How does a protein grip a site that is mostly loop and rich in arginine? Loops offer exposed backbone but little fixed shape, and arginine combines a water-loving positive tip with a stem that can pack against nonpolar groups. The target here, a bacterial HNH domain-containing protein, poses this problem to a nanobody. The structures and binding effects described below may be plausible, but all are computed, not measured.

Target sequence: MTTGSENDTDPSGPTCGPELPALLPDQCQLCRRITRKGTTRHHLIPRRCHRNKWFKKRFTREQMQQTIPLCRDCHSAIHRFVPSEKELGRNYGTVQALLSHDRIRDFVAWVRHRR

Starting nanobody: EVQVVESGGGLVQPGGSLRLSCAASGFTSSSRDILWAWYRQAPGNQHERVAIIFDDGSIYYPDSVKGRFTISRDNAKNTGYLQMNSLKSEDTAVYYCARQPLLPGEPGPLTYWGQGTQVTVSS

Folding the sequences together gives this model.
């Protein structure tokens, strides 16, 4: 799902609103910061899960290869708060699911205000 | 309506200079916490960071442009700038400006960038 089009009950601008990517190339998908060290790629279904029968039965190879860009703070935090990679893949395999985790949500809200 | 418009690109010889401008309108904030960024994309390549001025005022440049490019901003005018000196052929690309609203509770999309401005460095 694209997120380029947004606030749009308004009339369009001079011609059309700009076409924007969902994220800048190195923007963190959780906290939305652009940080000095950039992002690393997080597998939504962690790589250790890719050979597991439960995951292979429910996801295609393409789905299991999906990654999102995360800043170092957020990437470290999700593994700290959900240390089981199986749980991470089973219960938190989307951005929406990650943000539904109380500790991850609270961390993301806090880190977004750091300078 | 939110807009970001880049300008100032053009054709220049190696060793020359250009100054890019980024005019933003329709955003709800002019706080000093506003991040401005410049990215570029050459044909066949992915976008790359060129310069970022962070909300705390700190600045990032990749080694490929460090010492040659200078990012600045005028938060009162809601405008970002990129001064490019000592241009090289490898700087040829479409340059995109991005502005990110970082204020708490600010609604809307995460980032806007425009159609870009072409910079061509050729002898």
């Amino acid at each position: 799902m694209t997120t380029g089009s947004e606030n749009d009950t308004d009339p369009s601008g001079p011609t059309c609103g700009p076409e924007l990517p969902a994220l800048l190339p190195d923007q963190c998908q959780l906290c939305r910061r652009i940080t000095r060290k950039g992002t690393t790629r997080h597998h939504l279904i962690p790589r250790r899960c890719h050979r597991n029968k439960w995951f292979k039965k429910r996801f295609t190879r393409e789905q299991m290869q999906q990654t999102i860009p995360l800043c170092r703070d957020c990437h470290s935090a999700i593994h700290r708060f959900v240390p089981s990679e199986k749980e991470l893949g089973r219960n938190y395999g989307t951005v929406q699911a990650l943000l539904s985790h109380d500790r991850i949500r609270d961390f993301v809200a806090w880190v977004r205000h750091r300078r | 309506e939110v807009q970001v418009v880049e300008s100032g690109g053009g054709l220049v010889q190696p060793g020359g200079s250009l100054r890019l401008s980024c005019a933003a309108s329709g955003f709800t904030s002019s706080s000093r916490d506003i991040l401005w960024a410049w990215y570029r994309q050459a044909p066949g390549n992915q976008h790359e960071r060129v310069a970022i001025i962070f909300d705390d005022g700190s600045i990032y440049y990749p080694d490929s442009v460090k010492g040659r490019f200078t990012i600045s901003r005028d938060n009162a005018k809601n405008t970002g700038y990129l001064q490019m000196n000592s241009l090289k052929s490898e700087d040829t690309a479409v340059y995109y400006c991005a502005r990110q609203p970082l204020l708490p509770g600010e609604p809307g999309p995460l980032t806007y960038w425009g159609q870009g401005t072409q910079v061509t460095v050729s002898s």

Numbering is sequential along each chain and follows no antibody scheme. At the start, binder framework residues Y39, H47 and W113 cover the target stretch from L20 to D26, and binder R49 forms a salt bridge with target D26. The nanobody's variable loops, CDR1, CDR2 and CDR3, extend the interface to target R32, I34, T35, R36, H113 and R115. Each round modifies the template, meaning the best design so far, and is judged against it. Substitutions carry forward only when a variant becomes the new template.

Round 1 makes S58W in CDR2, where the serine hydrogen-bonds to target R36. The variant is predicted to bind more weakly. It cannot be placed reliably on the target, so its contacts are unknown. Losing the hydroxyl, or fitting a bulky ring in its place, may be the cost.

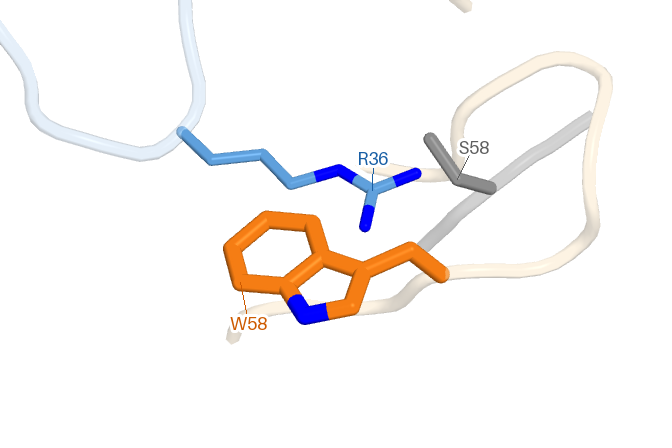
S58W beside target R36, with the old side chain in gray, the new one in orange and the target in blue. Only one of the repeated predictions is pictured each time, with dashes for its possible hydrogen bonds; the description keeps to bonds found in a majority of the models.

Round 2 tries F54N+A98Y. In CDR2, F54 lies against target T35 and R36, while A98 in CDR3 meets target L24. Computed binding goes down, and the binder's position becomes uncertain. Either removing a packing ring or crowding the alanine's space could be responsible.

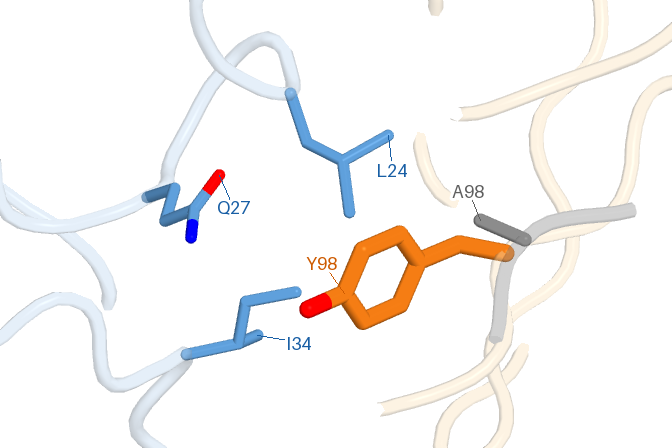
A98Y laid onto the template's pose, with target L24, Q27 and I34.

Round 3 introduces P109S at a CDR3 proline with no lasting target contact. This ranks worse and yields no dependable complex. Lost contacts offer no explanation, although proline restricts the backbone and may help shape the loop.

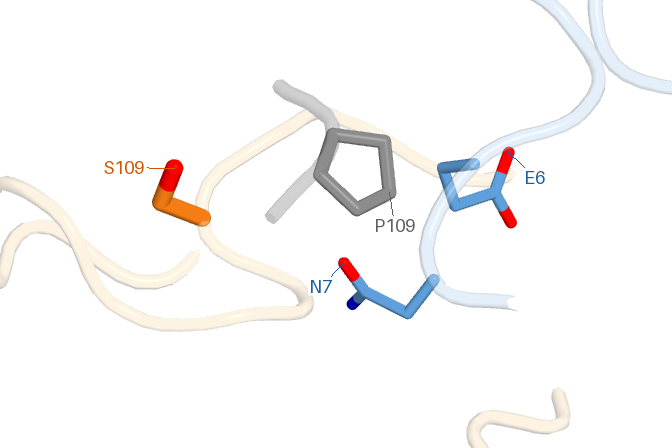
P109S laid onto the template's pose, near target E6 and N7.

Round 4 combines Y60R+L110I+T111L. Binder Y60 grazes target R36, L110 has no regular partner, and T111 rests on target L24 while hydrogen-bonding to Q27. Computed binding is about unchanged, so the template stays. In a shifted pose, R60 lies along target R36 and bonds to its backbone, L111 meets target L24 and I34, and I110 remains unengaged. Losses may offset these gains: the Q27 bond goes, as do binder Y39's packing against target D26 and binder R49's bond to the target T35 backbone.

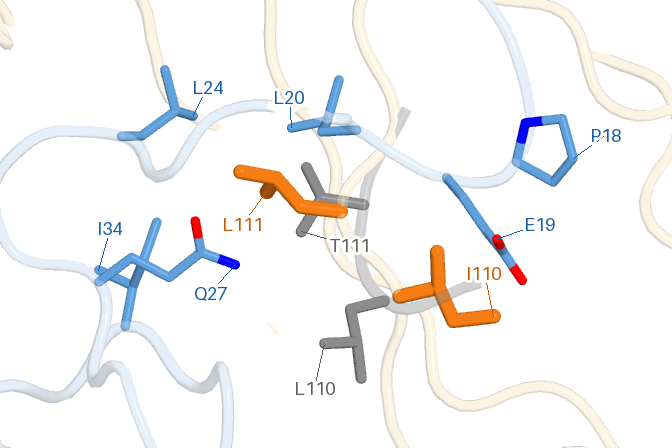
L110I+T111L with target L20, L24, Q27 and I34, the old binder laid onto the new pose.

Round 5 makes D33N+L35Y in CDR1. D33 has no consistent contact, whereas L35 sits against target I34. The pair is predicted to diminish binding, and no trustworthy arrangement emerges. Tyrosine may fit poorly against the isoleucine, but its effect is not isolated.

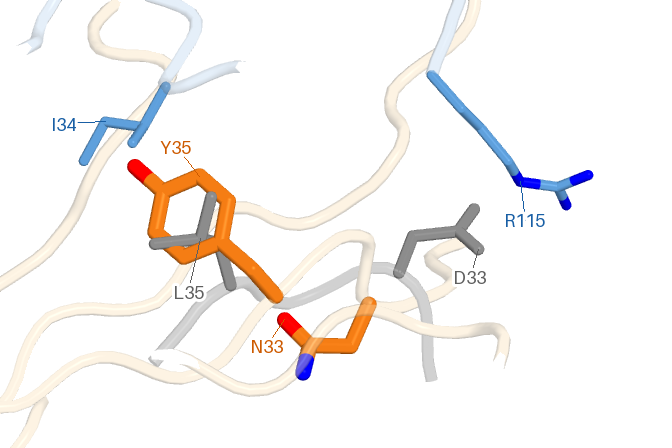
D33N+L35Y with target I34 and R115.

Round 6 tests F54M, replacing the ring that covers target T35 and R36. The variant ranks worse, with its placement unresolved. Methionine is also nonpolar, which suggests that phenylalanine's flat, rigid shape matters beyond its greasiness.

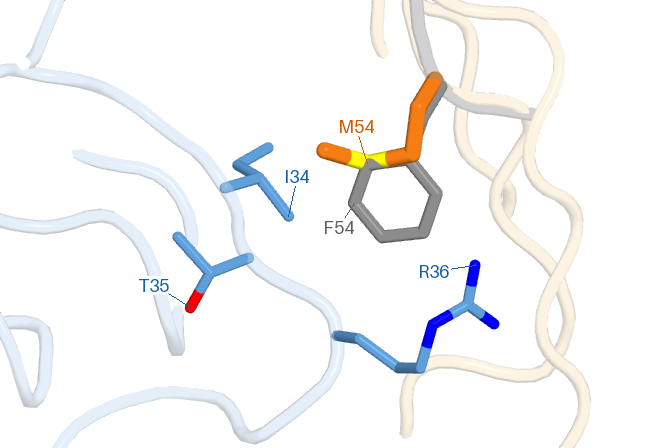
F54M laid onto the template's pose, with target I34, T35 and R36.

Round 7 makes D33P at the CDR1 aspartate that lacks a stable partner. It ranks about level with the template and is not kept. The acid seems dispensable, though the modelled complex is too uncertain to show how proline fits.

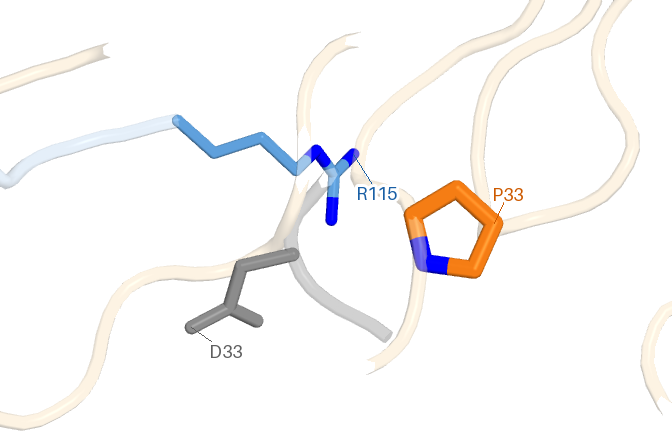
D33P near target R115.

Round 8 tries I52D+D55E+P109Y. Binder I52 brushes target I34, D55 forms a salt bridge with target R115, and P109 has no settled contact. Computed binding goes down, without a reliable structure to inspect. A charge beside a nonpolar residue, a longer acid in the salt bridge and the loss of proline are all possible causes.

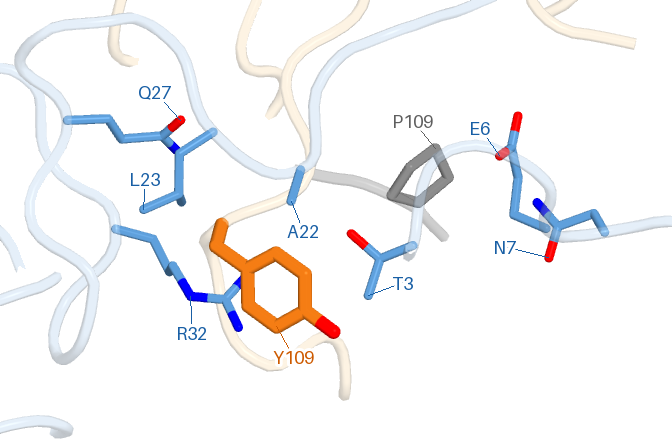
P109Y laid onto the template's pose, with target residues including L23, Q27 and R32.

Round 9 makes I34R+L102Y, in CDR1 and CDR3 respectively, where neither original residue consistently reaches the target. The variant is predicted to bind more tightly and becomes the template. The pose shifts, and binder R34 lies against target R33 and R115 while hydrogen-bonding to the backbone of target I34 and R114. Y102 skims target H113 and R115, and binder P109 now meets target R33. Arginine's reach and hydrogen-bond donors may outweigh repulsion from nearby target R33, although neither substitution is tested alone.

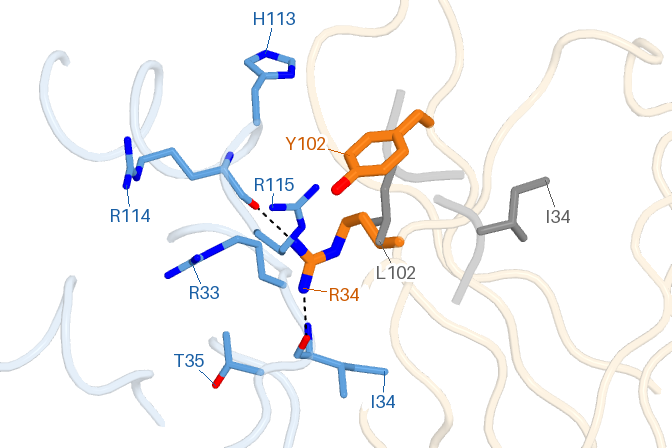
I34R+L102Y with target R33, I34, H113, R114 and R115, the old binder laid onto the new pose.

Round 10 introduces P101G at a CDR3 position with no persistent target contact. Computed binding goes up sharply, and this becomes the template. Glycine makes no steady contact either, but the pose adjusts so that neighbouring Y102 settles against target R112 and H113 and hydrogen-bonds to the R112 backbone. Glycine permits backbone angles that proline forbids, which probably lets the loop bring its tyrosine to this helical part of the target.

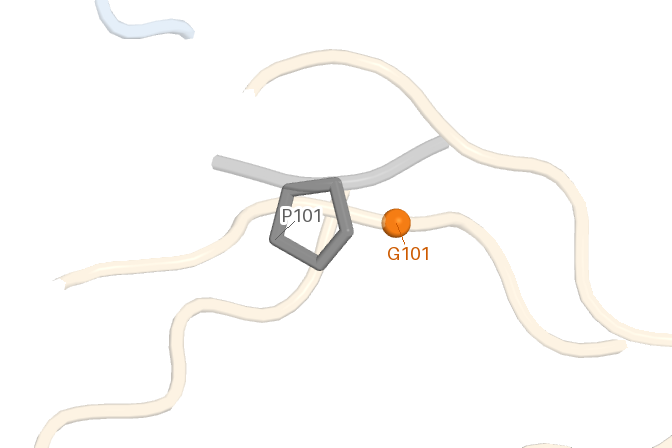
P101G, with no target residue near enough to be drawn.

Round 11 tests Q100M. This CDR3 glutamine hydrogen-bonds to the backbone of target R32 and I34 and lies against target R33 and I34. The variant is predicted to bind far more weakly. Methionine keeps the packing but loses the bonds, and in the altered pose binder R34 lets go of target R33 and I34. New contacts from binder D56 and S58 to target R36, and from T111 to target L24, do not compensate. The glutamine amide appears to anchor the binder on this loop.

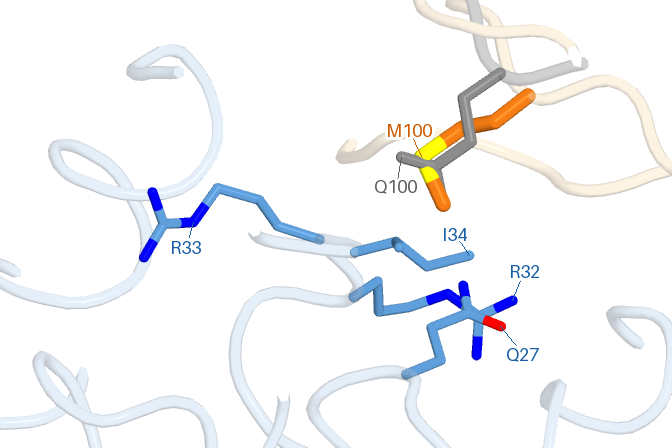
Q100M with target Q27, R32, R33 and I34.

Round 12 makes L35I at the leucine that touches target I34. It ranks worse. Isoleucine keeps that contact, and binder S58 even gains a hydrogen bond to target R36, so the contacts do not explain the result. Branching closer to the backbone may simply fit less well.

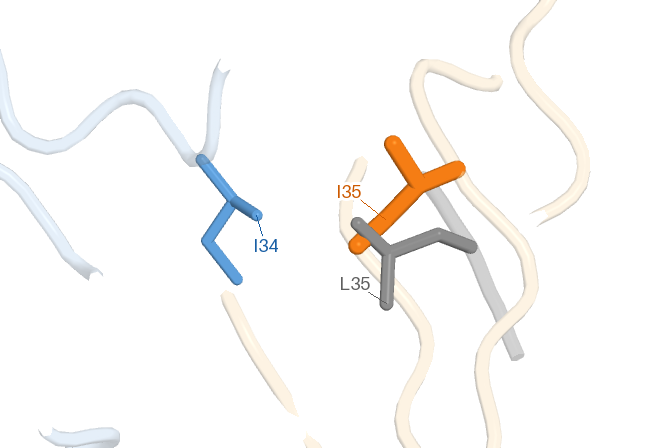
L35I against target I34.

Round 13 combines L35T+D56G+Y112W. Binder L35 meets target I34, D56 lies against target R115 in a salt bridge, and Y112 has no regular partner. The set is predicted to diminish binding greatly. T35 loses its contact, G56 only grazes R115, and binder R34 disengages from target R33 and I34 as the pose moves. Binder W112 reaches target P14 and T111 meets target L24, but these seem poor replacements for the lost packing and charge pairing.

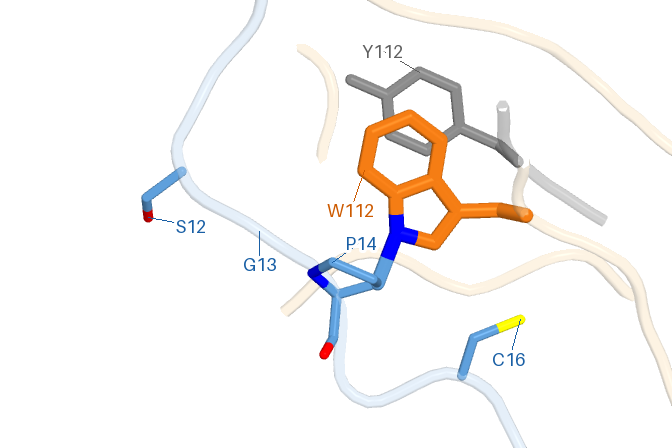
Y112W with target S12, G13, P14 and C16.

Round 14 tries P107G at a CDR3 proline that lightly touches target R112. Computed binding holds about steady, and the template is retained. G107 makes only glancing contact with target R112 and H113. Any benefit from loosening this loop seems to depend on where the glycine goes.

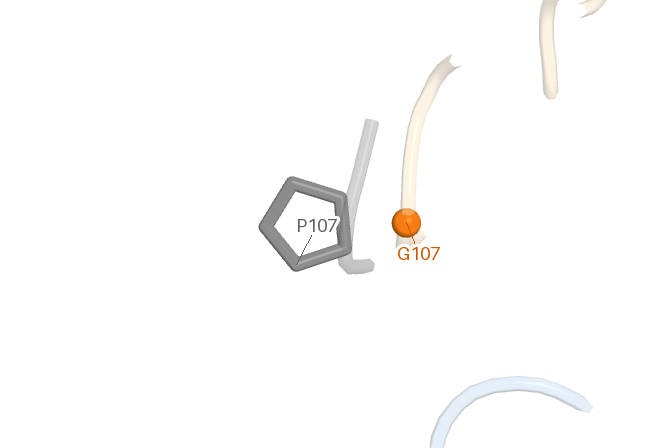
P107G, the old binder laid onto the new pose, with no target residue close enough to draw.

Round 15 makes S30G+I59T+E106V, one in each CDR. Only I59 has a steady contact, a hydrogen bond from its backbone to target R36. The combination is predicted to boost binding and becomes the template. None of the new residues holds a lasting contact, though binder Y39 gains packing against target P25. The contacts do not clearly explain the gain, and no single substitution can take the credit.

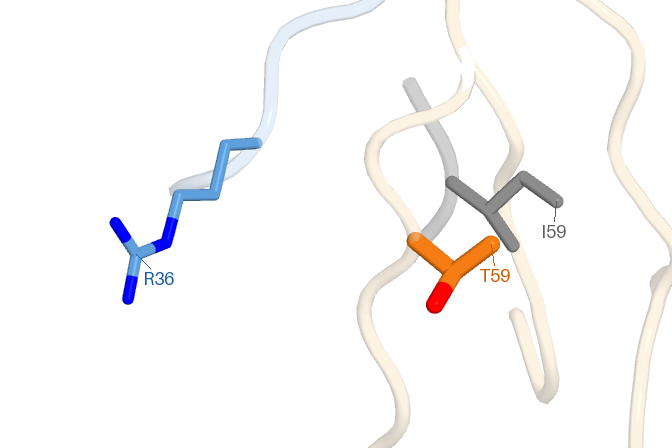
I59T near target R36.

Round 16 tests R32K+P109N+L110I. Binder R32 brushes target H113, P109 now rests against target R32, R33 and R112, and L110 has no stable partner. The variant ranks far worse. N109 hydrogen-bonds to the target C31 backbone and still meets target R32 and R33, but it leaves R112, and binder Y102 loses its bond to that residue's backbone. K32 and I110 are unengaged, while binder R49 adds packing against target D26. A loosened hold on target R112 is a plausible cause, and every variant lacking P109 has ranked worse.

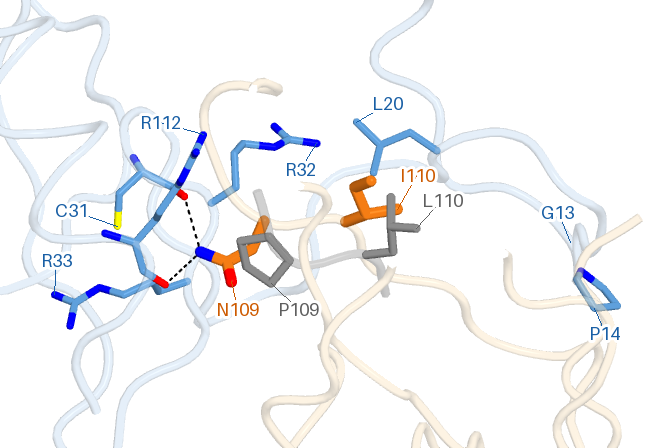
P109N+L110I with target residues including C31, R32, R33 and R112.

Round 17 introduces F54K, where the ring now contacts target T35, R36 and R115. Computed binding goes down. Lysine scarcely reaches R115, and binder R34 also stops packing against that residue. A flexible, positive chain is probably a poor substitute for an aromatic face among arginines.

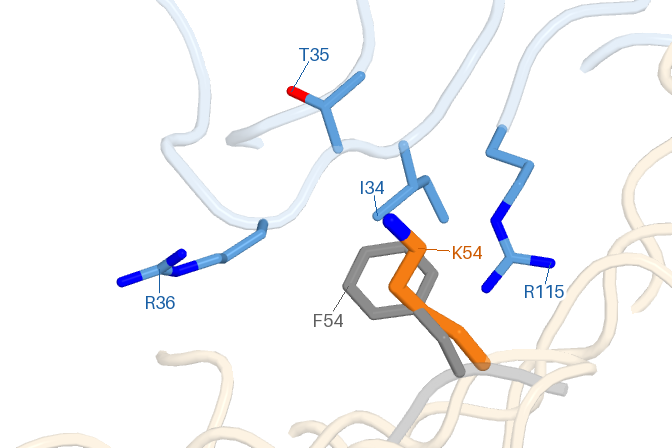
F54K with target I34, T35, R36 and R115.

Round 18 makes F54L+L110K, changing the same ring on target T35, R36 and R115 together with the unengaged CDR3 leucine. The variant is predicted to bind more weakly. L54 retains only R115, while in a shifted pose K110 meets target D10 and binder I52 meets target R36. The effects cannot be separated, but the result agrees with the other replacements of F54 in suggesting a need for the broad ring.

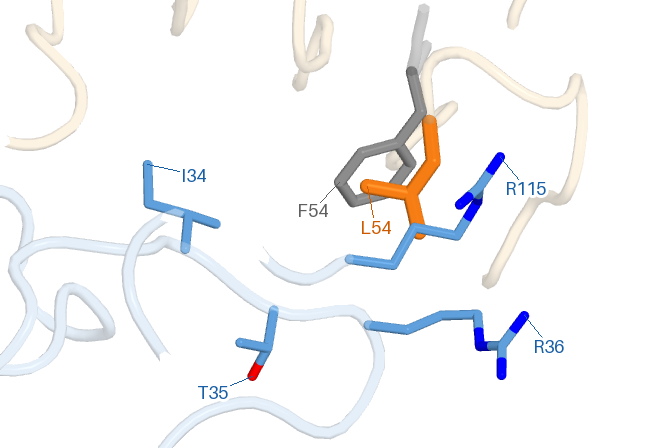
F54L with target I34, T35, R36 and R115.

The best design overall is the template from round 15, carrying S30G+I34R+I59T+P101G+L102Y+E106V. It ranks far better than the starting nanobody, and its interface is predicted with confidence.

Final sequence: EVQVVESGGGLVQPGGSLRLSCAASGFTSGSRDRLWAWYRQAPGNQHERVAIIFDDGSTYYPDSVKGRFTISRDNAKNTGYLQMNSLKSEDTAVYYCARQGYLPGVPGPLTYWGQGTQVTVSS

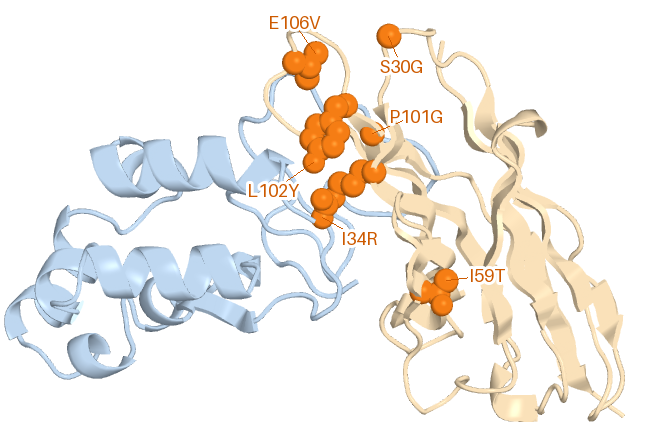
The final complex, with the target in pale blue, the binder in pale orange and side chains that differ from the start as orange spheres.

The predictions favor a binder that hydrogen-bonds to this target's exposed backbone while packing along its arginines. That means glutamine at binder position 100 for the target loop from R32 to I34 and, judged as a pair, arginine at 34 and tyrosine at 102 to link that loop with target R112 to R115. Glycine at 101 appears to let the tyrosine settle. Around this core, the preferred binder residues are leucine at 35, phenylalanine at 54 and proline at 109, with aspartates at 55 and 56 facing target R115. Framework Y39, H47, R49 and W113 supply packing and charge pairing across target L20 to D26, though they are never varied.

The same predictions argue against removing the amide at binder position 100, replacing the rings at 54 or 109, reshaping the leucine at 35 or putting tryptophan at 58. They also caution against trading these core contacts for new ones elsewhere, or choosing by charge alone: a positive side chain can suit this arginine-rich site when it finds backbone to bond with and a surface to lie against.